# A minibinder for the arginine-rich face of a DUF2218 domain

Arginines, histidines and aromatic rings lie side by side on this face of a DUF2218 domain-containing protein from Alphaproteobacteria. A binder must accommodate positive charge and cover nonpolar surface, while replacing the hydrogen bonds that polar groups lose when water is displaced.

Target sequence: MPASVARVAMEQPRRYLGQLCRHFAHRLPVTLAETSGSIAFPAGTCALAAEGDVLALRIEAADPAALPGLEDVVARHLLRFAFRDPPEVSWAREAG

Starting design, a 90-residue minibinder: SRELDRFHNELMDLNTAYVDAFKAEVKRAGGLSPAQEKALAREFAAELEGEFRAAYDRYAALIGRSAELDFIRAKQLELVADFFLSDAPY

The two are predicted to dock like this:
Amino acid sequence: MPASVARVAMEQPRRYLGQLCRHFAHRLPVTLAETSGSIAFPAGTCALAAEGDVLALRIEAADPAALPGLEDVVARHLLRFAFRDPPEVSWAREAG
Amino acid sequence: SRELDRFHNELMDLNTAYVDAFKAEVKRAGGLSPAQEKALAREFAAELEGEFRAAYDRYAALIGRSAELDFIRAKQLELVADFFLSDAPY
């Protein structure tokens, strides 16, 4: 499965994980636990995990052409929420 | 500052609580039309804006009014509008 991963160094990753998941749950299937979550987009999925001072993100899509759009949607929402101290988001592609 | 961080976190926590309460009310009421759900969302957004004002007044009294305090409130209000008042899918 084509995948893209980012490990985002930031304060309070659990808070932003929750905010991301709640935002998308308005329209999309979402699972949300205390330190993890998942978002089911039409074109793929995003798994989220809060690990210390890191928000770990993993996007999977059957069509690798869908990865850039999903990366953009997730990153721009995170940056909008974390507007006081915007983190660096760097995606790394994994071959499926 | 620590007080600005606390203010920001309080607004985030209020937003989270209102989103959760809104979704719970939609479920409890059951069968709401799109227009009814939109009206309910506007009520929750207005109430949340009131909570933001109350928090703003408390922190302004504590640390003084500032551009930073105004900016945090304004940005959080944009997120309230995006969730409760926007028709955008995500």
């Amino acid at each position: 499965m084509p995948a893209s991963v980012a490990r985002v160094a930031m304060e309070q990753p659990r808070r932003y994980l929750g905010q991301l998941c709640r935002h998308f749950a308005h329209r999309l299937p979402v699972t949300l636990a205390e330190t993890s979550g998942s978002i089911a987009f039409p074109a793929g999925t995003c798994a989220l995990a809060a690990e210390g001072d890191v928000l770990a993100l993993r996007i999977e899509a059957a069509d690798p052409a869908a990865l850039p759009g999903l990366e953009d949607v997730v990153a721009r929402h995170l940056l909008r929420f974390a507007f006081r101290d915007p983190p660096e988001v760097s995606w790394a592609r994994e071959a499926g | 500052s620590r007080e600005l961080d606390r203010f920001h976190n309080e607004l985030m926590d209020l937003n989270t609580a209102y989103v959760d309460a809104f979704k719970a009310e939609v479920k409890r009421a059951g069968g709401l039309s799109p227009a009814q759900e939109k009206a309910l969302a506007r009520e929750f957004a207005a109430e949340l804006e009131g909570e933001f004002r109350a928090a703003y007044d408390r922190y302004a009294a504590l640390i003084g009014r500032s551009a930073e305090l105004d900016f945090i409130r304004a940005k959080q209000l944009e997120l309230v509008a995006d969730f409760f008042l926007s028709d955008a899918p995500y």

Every structure and binding outcome described here is computed rather than measured. Each mutant is built on the best design so far and compared with it, and all substitutions are in the binder.

## Helix 1 and the tail

The first mutant is D5Q+D13W+Y90L. Binder Asp5 and Asp13 form salt bridges with target Arg84 and Arg15, while the terminal Tyr90 lies against target Phe24, Leu28, Phe41 and Val73. Predicted affinity is far lower, and the mutant has no reliable modelled position on the target. Losing charge pairs and a large ring together may be too much, but their shares cannot be separated.

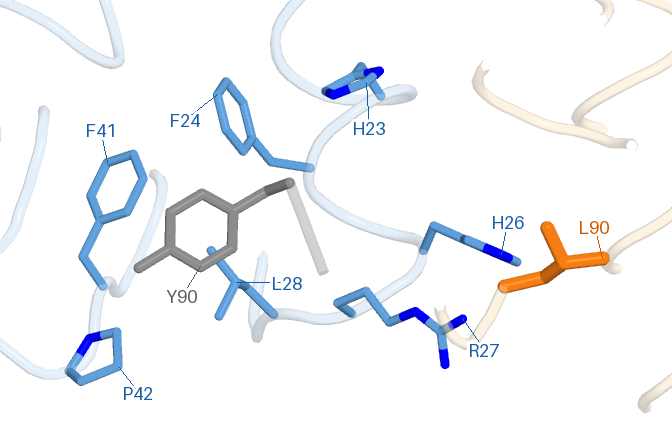
Y90L laid onto the earlier design's pose near target Phe24, Leu28 and Phe41, with the old side chain gray, the new one orange and target residues blue. The close-ups each come from a single predicted structure, whose polar contacts are dashed; the discussion ignores those that don't recur across predictions.

L4K replaces a leucine that only grazes target Arg84. Predicted affinity is essentially unchanged, and Leu4 stays. The lysine is just as marginal, probably too peripheral for its charge to matter.

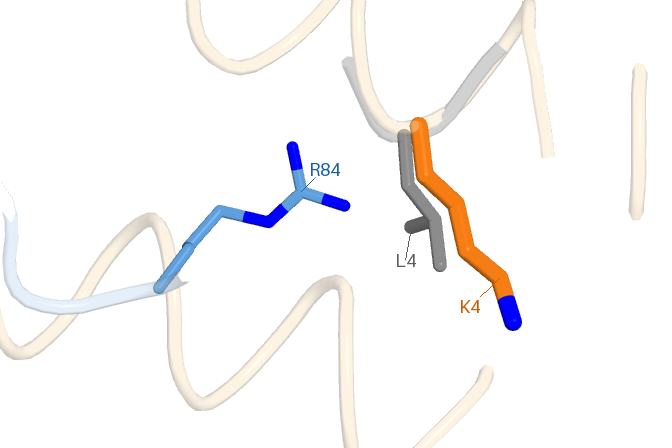
L4K beside target Arg84.

D13S+F71Y alters the aspartate paired with target Arg15 and a helix 3 ring resting on target Phe83. The mutant has lower predicted affinity. Binder Ser13 hydrogen-bonds to the arginine and Tyr71 keeps the ring contact, so the lost charge pair is the likelier cause, although the added hydroxyl at 71 may contribute.

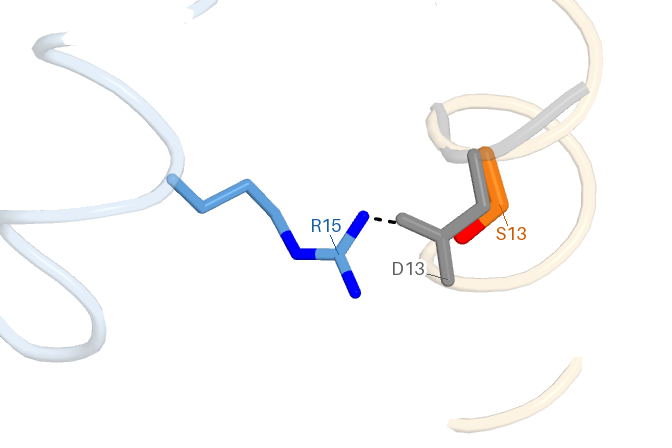
D13S beside target Arg15.

In D5N+N9D, the original Asp5 pairs with target Arg84, and Asn9 hydrogen-bonds to target Gln12 and lies against target Arg15. Predicted affinity is again lower. Binder Asn5 offers only a hydrogen bond, while Asp9 repeats the old contacts without forming a salt bridge. Net charge is the same, which suggests that the placement of a carboxylate matters.

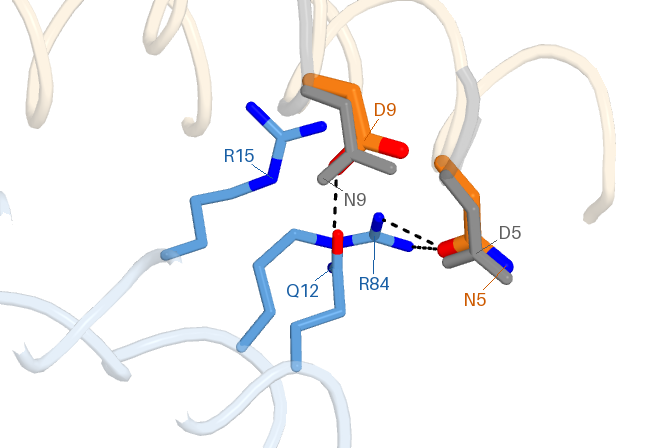
D5N+N9D with target Gln12, Arg15 and Arg84.

## Target Tyr16 and the His26 loop

P34R changes a helix 2 proline with no lasting target contact. Predicted affinity hardly moves, and the starting design is retained. Binder Arg34 brings a like charge toward target Arg27, while binder Ser86 gains a backbone hydrogen bond to that residue. The two may offset each other, or both may be weak.

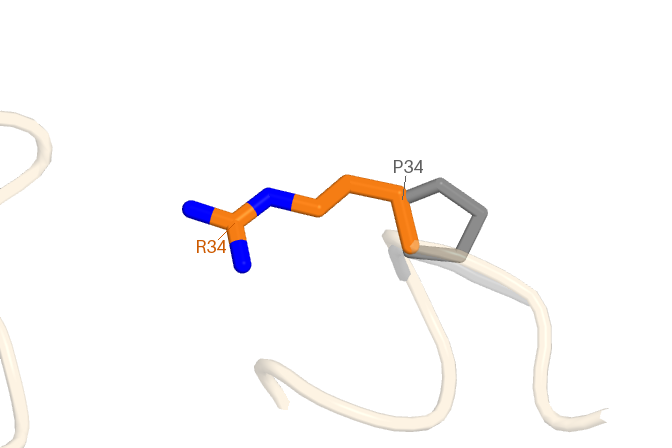
P34R, with no target residue close enough to be drawn.

M12Q+F71R replaces a methionine lying against target Arg15 and Tyr16, and the ring on target Phe83. Predicted affinity is higher, making this the best design so far. Binder Gln12 preserves the packing and adds hydrogen bonds to target Tyr16 and Gln19, as might be expected of an amide of similar length among polar neighbours. Binder Arg71 still meets target Phe83, while binder Gln76 leaves it and Glu68 gains a salt bridge with target Arg84. Either substitution could be responsible.

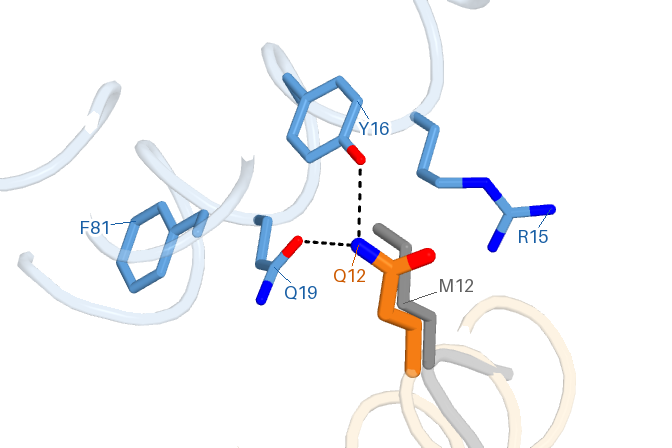
M12Q among target Arg15, Tyr16, Gln19 and Phe81.

Next comes K23L+A41G+F44Y. Binder Lys23 hydrogen-bonds to the backbone of target Ala25, whereas Ala41 and Phe44 make no persistent target contact. Predicted affinity is higher still, and all three substitutions carry forward. Binder Leu23 and Phe22 now pack against target His26, and Gln12 adds hydrogen bonds to target Arg15 and the backbone of target Phe81, though Arg71 slips off target Phe83. Better cover for the histidine is a plausible reason, but Gly41 and Tyr44, still away from the target, could act through the fold.

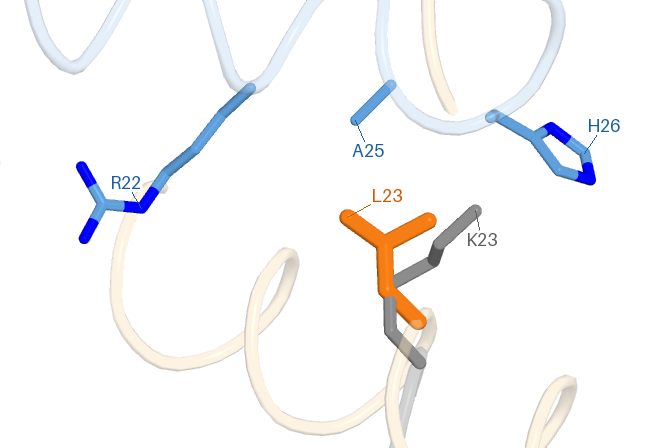
K23L near target Arg22, Ala25 and His26.

E37D shortens a helix 2 glutamate that hydrogen-bonds to target His26. This substitution alone gives higher predicted affinity and joins the best design so far. Binder Asp37 keeps the hydrogen bond and adds a salt bridge with target Arg27, apparently because the shorter chain positions its carboxylate for both. Binder Phe83 also gains a backbone hydrogen bond to target His26, while some contacts fade, including that of binder Leu23 with the histidine.

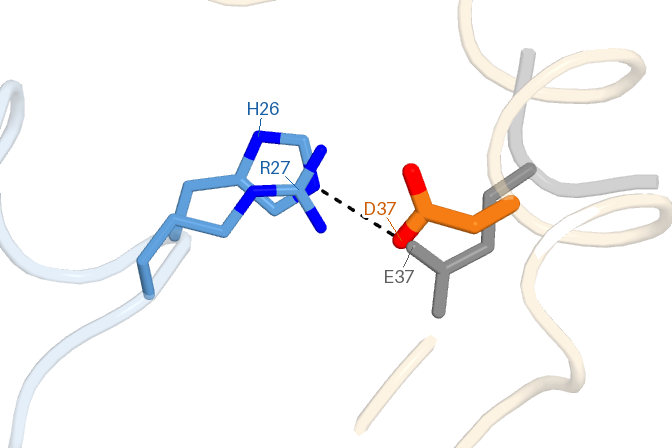
E37D beside target His26 and Arg27.

D37E+R71F+R73Y changes that aspartate, binder Arg71, which is back against target Phe83, and Arg73, which has no regular partner on the target. Predicted affinity is about the same, and the mutant is set aside. Binder Glu37 loses the salt bridge, Phe71 packs on target Phe83, and Tyr73 stays clear. Added packing by binder Leu23, Gln76 and Leu79 may compensate for the lost charge pair.

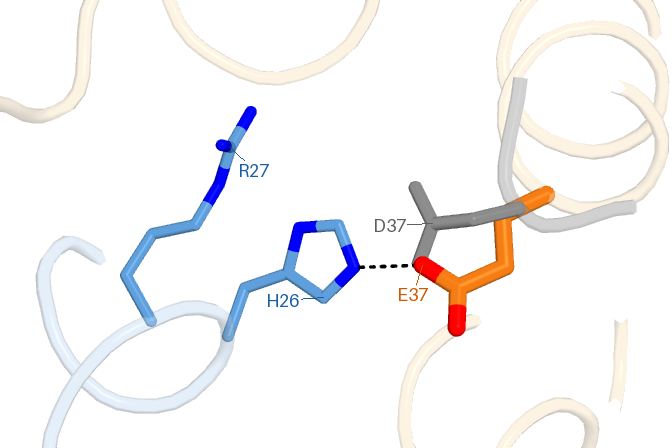
D37E beside target His26 and Arg27.

## The contact faces of helices 1 and 3

S1L+Q12A replaces a serine at the fringe of target Arg84 and the glutamine that packs on target Arg15 and Tyr16 and hydrogen-bonds to target Tyr16 and Gln19. The result is lower predicted affinity. Binder Leu1 remains marginal, and Ala12 scarcely reaches target Arg15 and Gln19. The loss probably comes from position 12, where a methyl group can neither fill the space nor form hydrogen bonds.

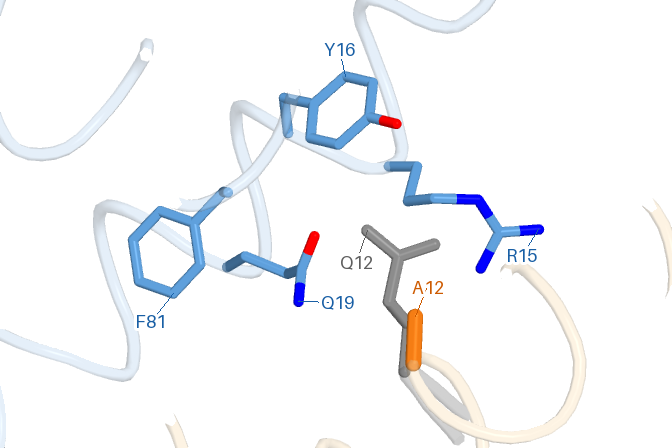
Q12A among target Arg15, Tyr16, Gln19 and Phe81.

In D20A+A88Q, the aspartate lies against target Arg22 and forms a salt bridge with it, while the alanine just brushes target Arg27. Predicted affinity comes out lower. Binder Ala20 loses contact and Gln88 adds little, pointing to the missing charge pair as the likely cost.

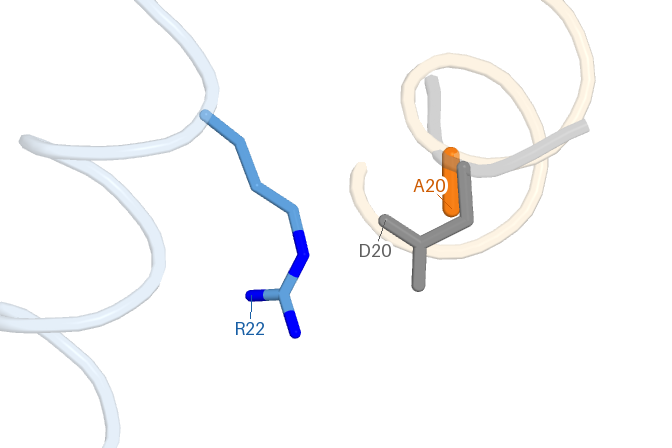
D20A near target Arg22.

F83N removes the binder ring that packs against target His23 and His26. On its own, it lowers predicted affinity. Binder Asn83 hydrogen-bonds to target His23 and keeps the backbone bond to target His26, but the packing is gone. A small amide seems a poor replacement for a broad nonpolar surface against these histidines.

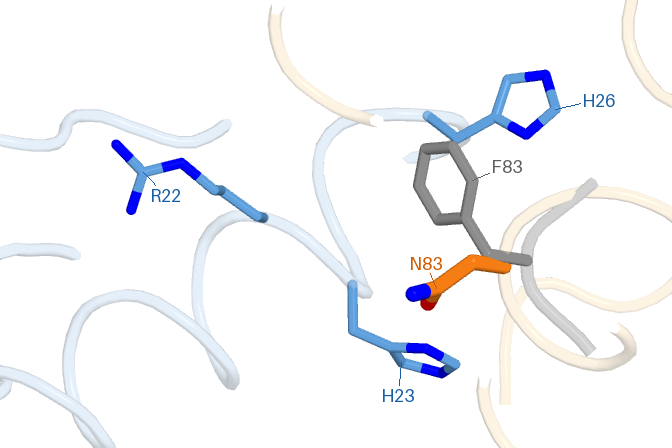
F83N near target Arg22, His23 and His26.

I72L exchanges isomers where helix 3 meets target Phe83 and Arg84. Predicted affinity is level, so Ile72 stays. The leucine touches the same residues, suggesting that branching matters little here. Elsewhere, binder Gln12 and His8 lose some contacts while Leu23, Gln76 and Leu79 gain others.

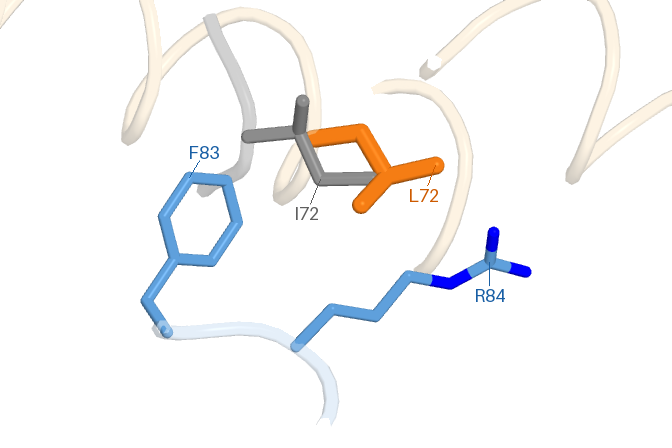
I72L against target Phe83 and Arg84.

## Around the rim of the site

T16D+D37S+R71V changes a threonine resting on target Arg22, the aspartate engaging target His26 and Arg27, and the arginine on target Phe83. There is no appreciable change in predicted affinity, and none is adopted. Binder Asp16 adds a salt bridge with target Arg22, but Ser37 only skims target His26, Val71 loses contact, and Glu68 parts from target Arg84. The new charge pair may balance these losses.

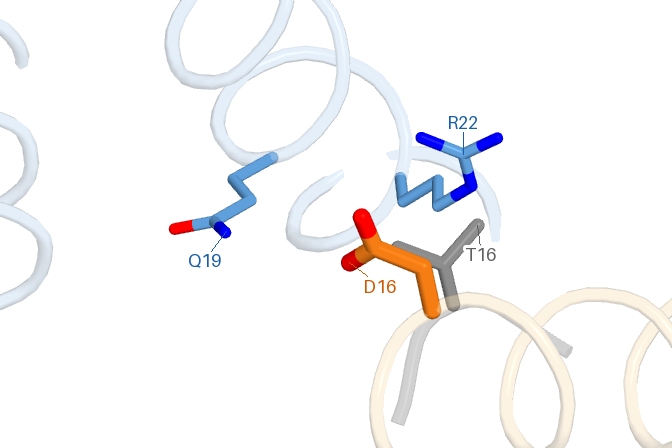
T16D near target Gln19 and Arg22.

In L23A+E68Q+P89Y, the leucine now sits against target Ala25, the glutamate pairs with target Arg84, and the proline rests on target Arg27. Predicted affinity is far lower. Binder Ala23 loses contact, Gln68 hardly reaches its arginine, and Tyr89 packs on target Phe24 instead. Binder Asp37 also loses its salt bridge with target Arg27. Weakening both ends of the interface together may explain the size of the drop, but no substitution can be singled out.

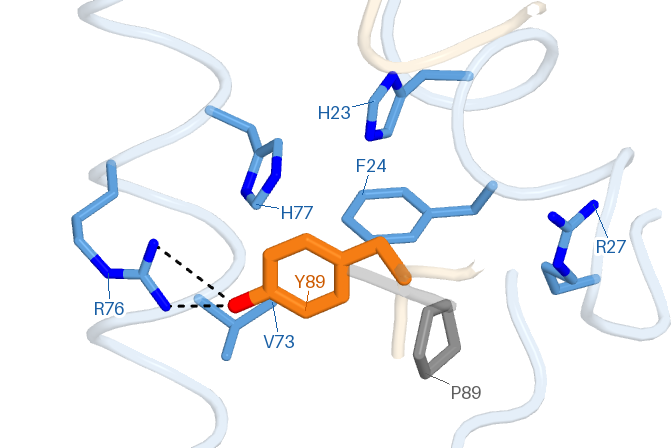
P89Y near target His23, Phe24, Arg27, Val73, Arg76 and His77.

H8I replaces a histidine lying against target Phe83 and Arg84. Lower predicted affinity follows. Binder Ile8 touches only the arginine, and nearby Gln12 stops packing on target Arg15 and Tyr16. A flat ring may fit better than a branched chain, although I72L lost some of the same contacts without penalty, so the explanation is incomplete.

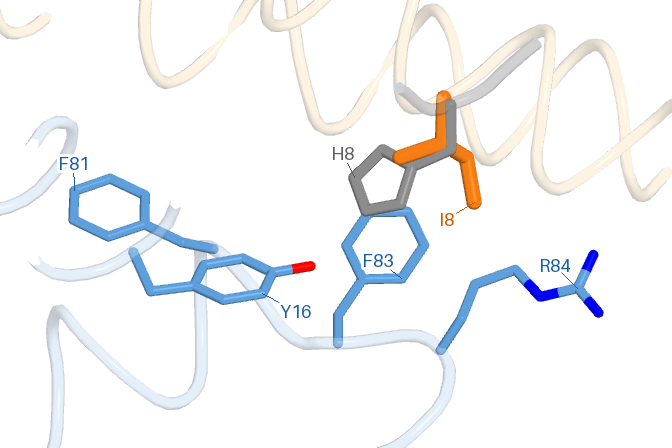
H8I near target Tyr16, Phe81, Phe83 and Arg84.

A21G removes a helix 1 methyl group that has no sustained target contact. Predicted affinity is much the same, and Ala21 is kept. The glycine makes no contact either, and any cost to the helix appears small.

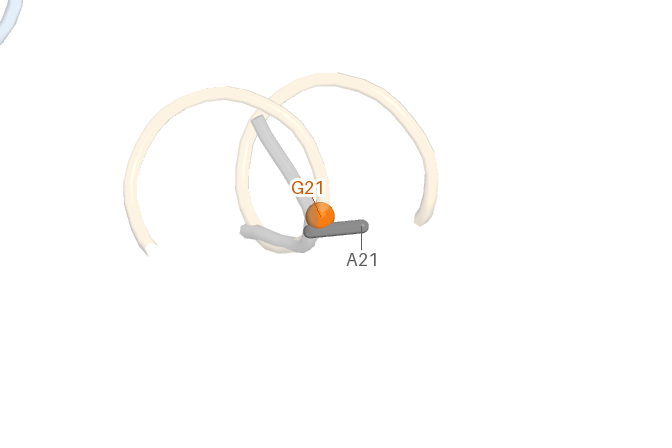
A21G, with no target residue close enough to be drawn.

## The interface as a whole

The best design overall carries M12Q+K23L+E37D+A41G+F44Y+F71R. Its predicted affinity is far higher than that of the starting design, and its interface is modelled with confidence.

Final sequence: SRELDRFHNELQDLNTAYVDAFLAEVKRAGGLSPAQDKALGREYAAELEGEFRAAYDRYAALIGRSAELDRIRAKQLELVADFFLSDAPY

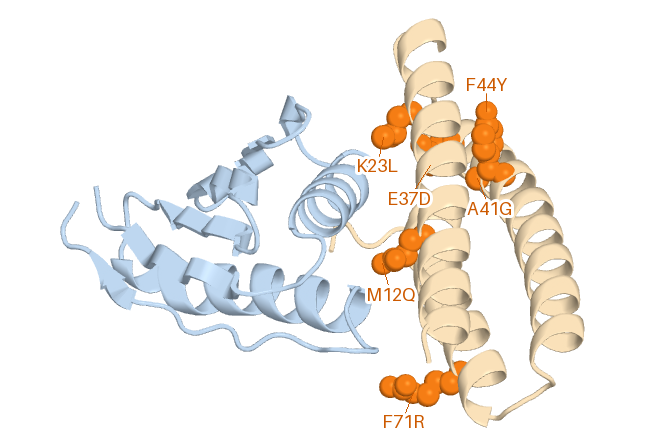
The final complex, with the target pale blue, the binder pale orange and side chains that differ from the start as orange spheres.

The predictions favor carboxylates placed to meet the target's arginines: binder Asp5 and Glu68 at Arg84, Asp13 at Arg15, Asp20 at Arg22, and Asp37 at Arg27. Of these, only Asp37 is supported by a substitution made alone. Binder Asp82 pairs with target Arg80 but is untested.

Between the charges, the predictions favor rings: binder Phe83 against target His23 and His26, and binder His8 against target Phe83 and Arg84. Binder position 12 appears to suit glutamine, which both packs and hydrogen-bonds around target Tyr16. Binder Leu23, Pro89 and Tyr90 cover the region around target Phe24 to Leu28, though their individual worth is unresolved. Binder position 72 accepts isoleucine or leucine, and positions 4, 21 and 34 tolerate the changes tried.

The modelled results argue against neutralizing paired carboxylates without compensation, shrinking position 12 to alanine, or exchanging the rings at 8 and 83 for a branched chain or a small amide.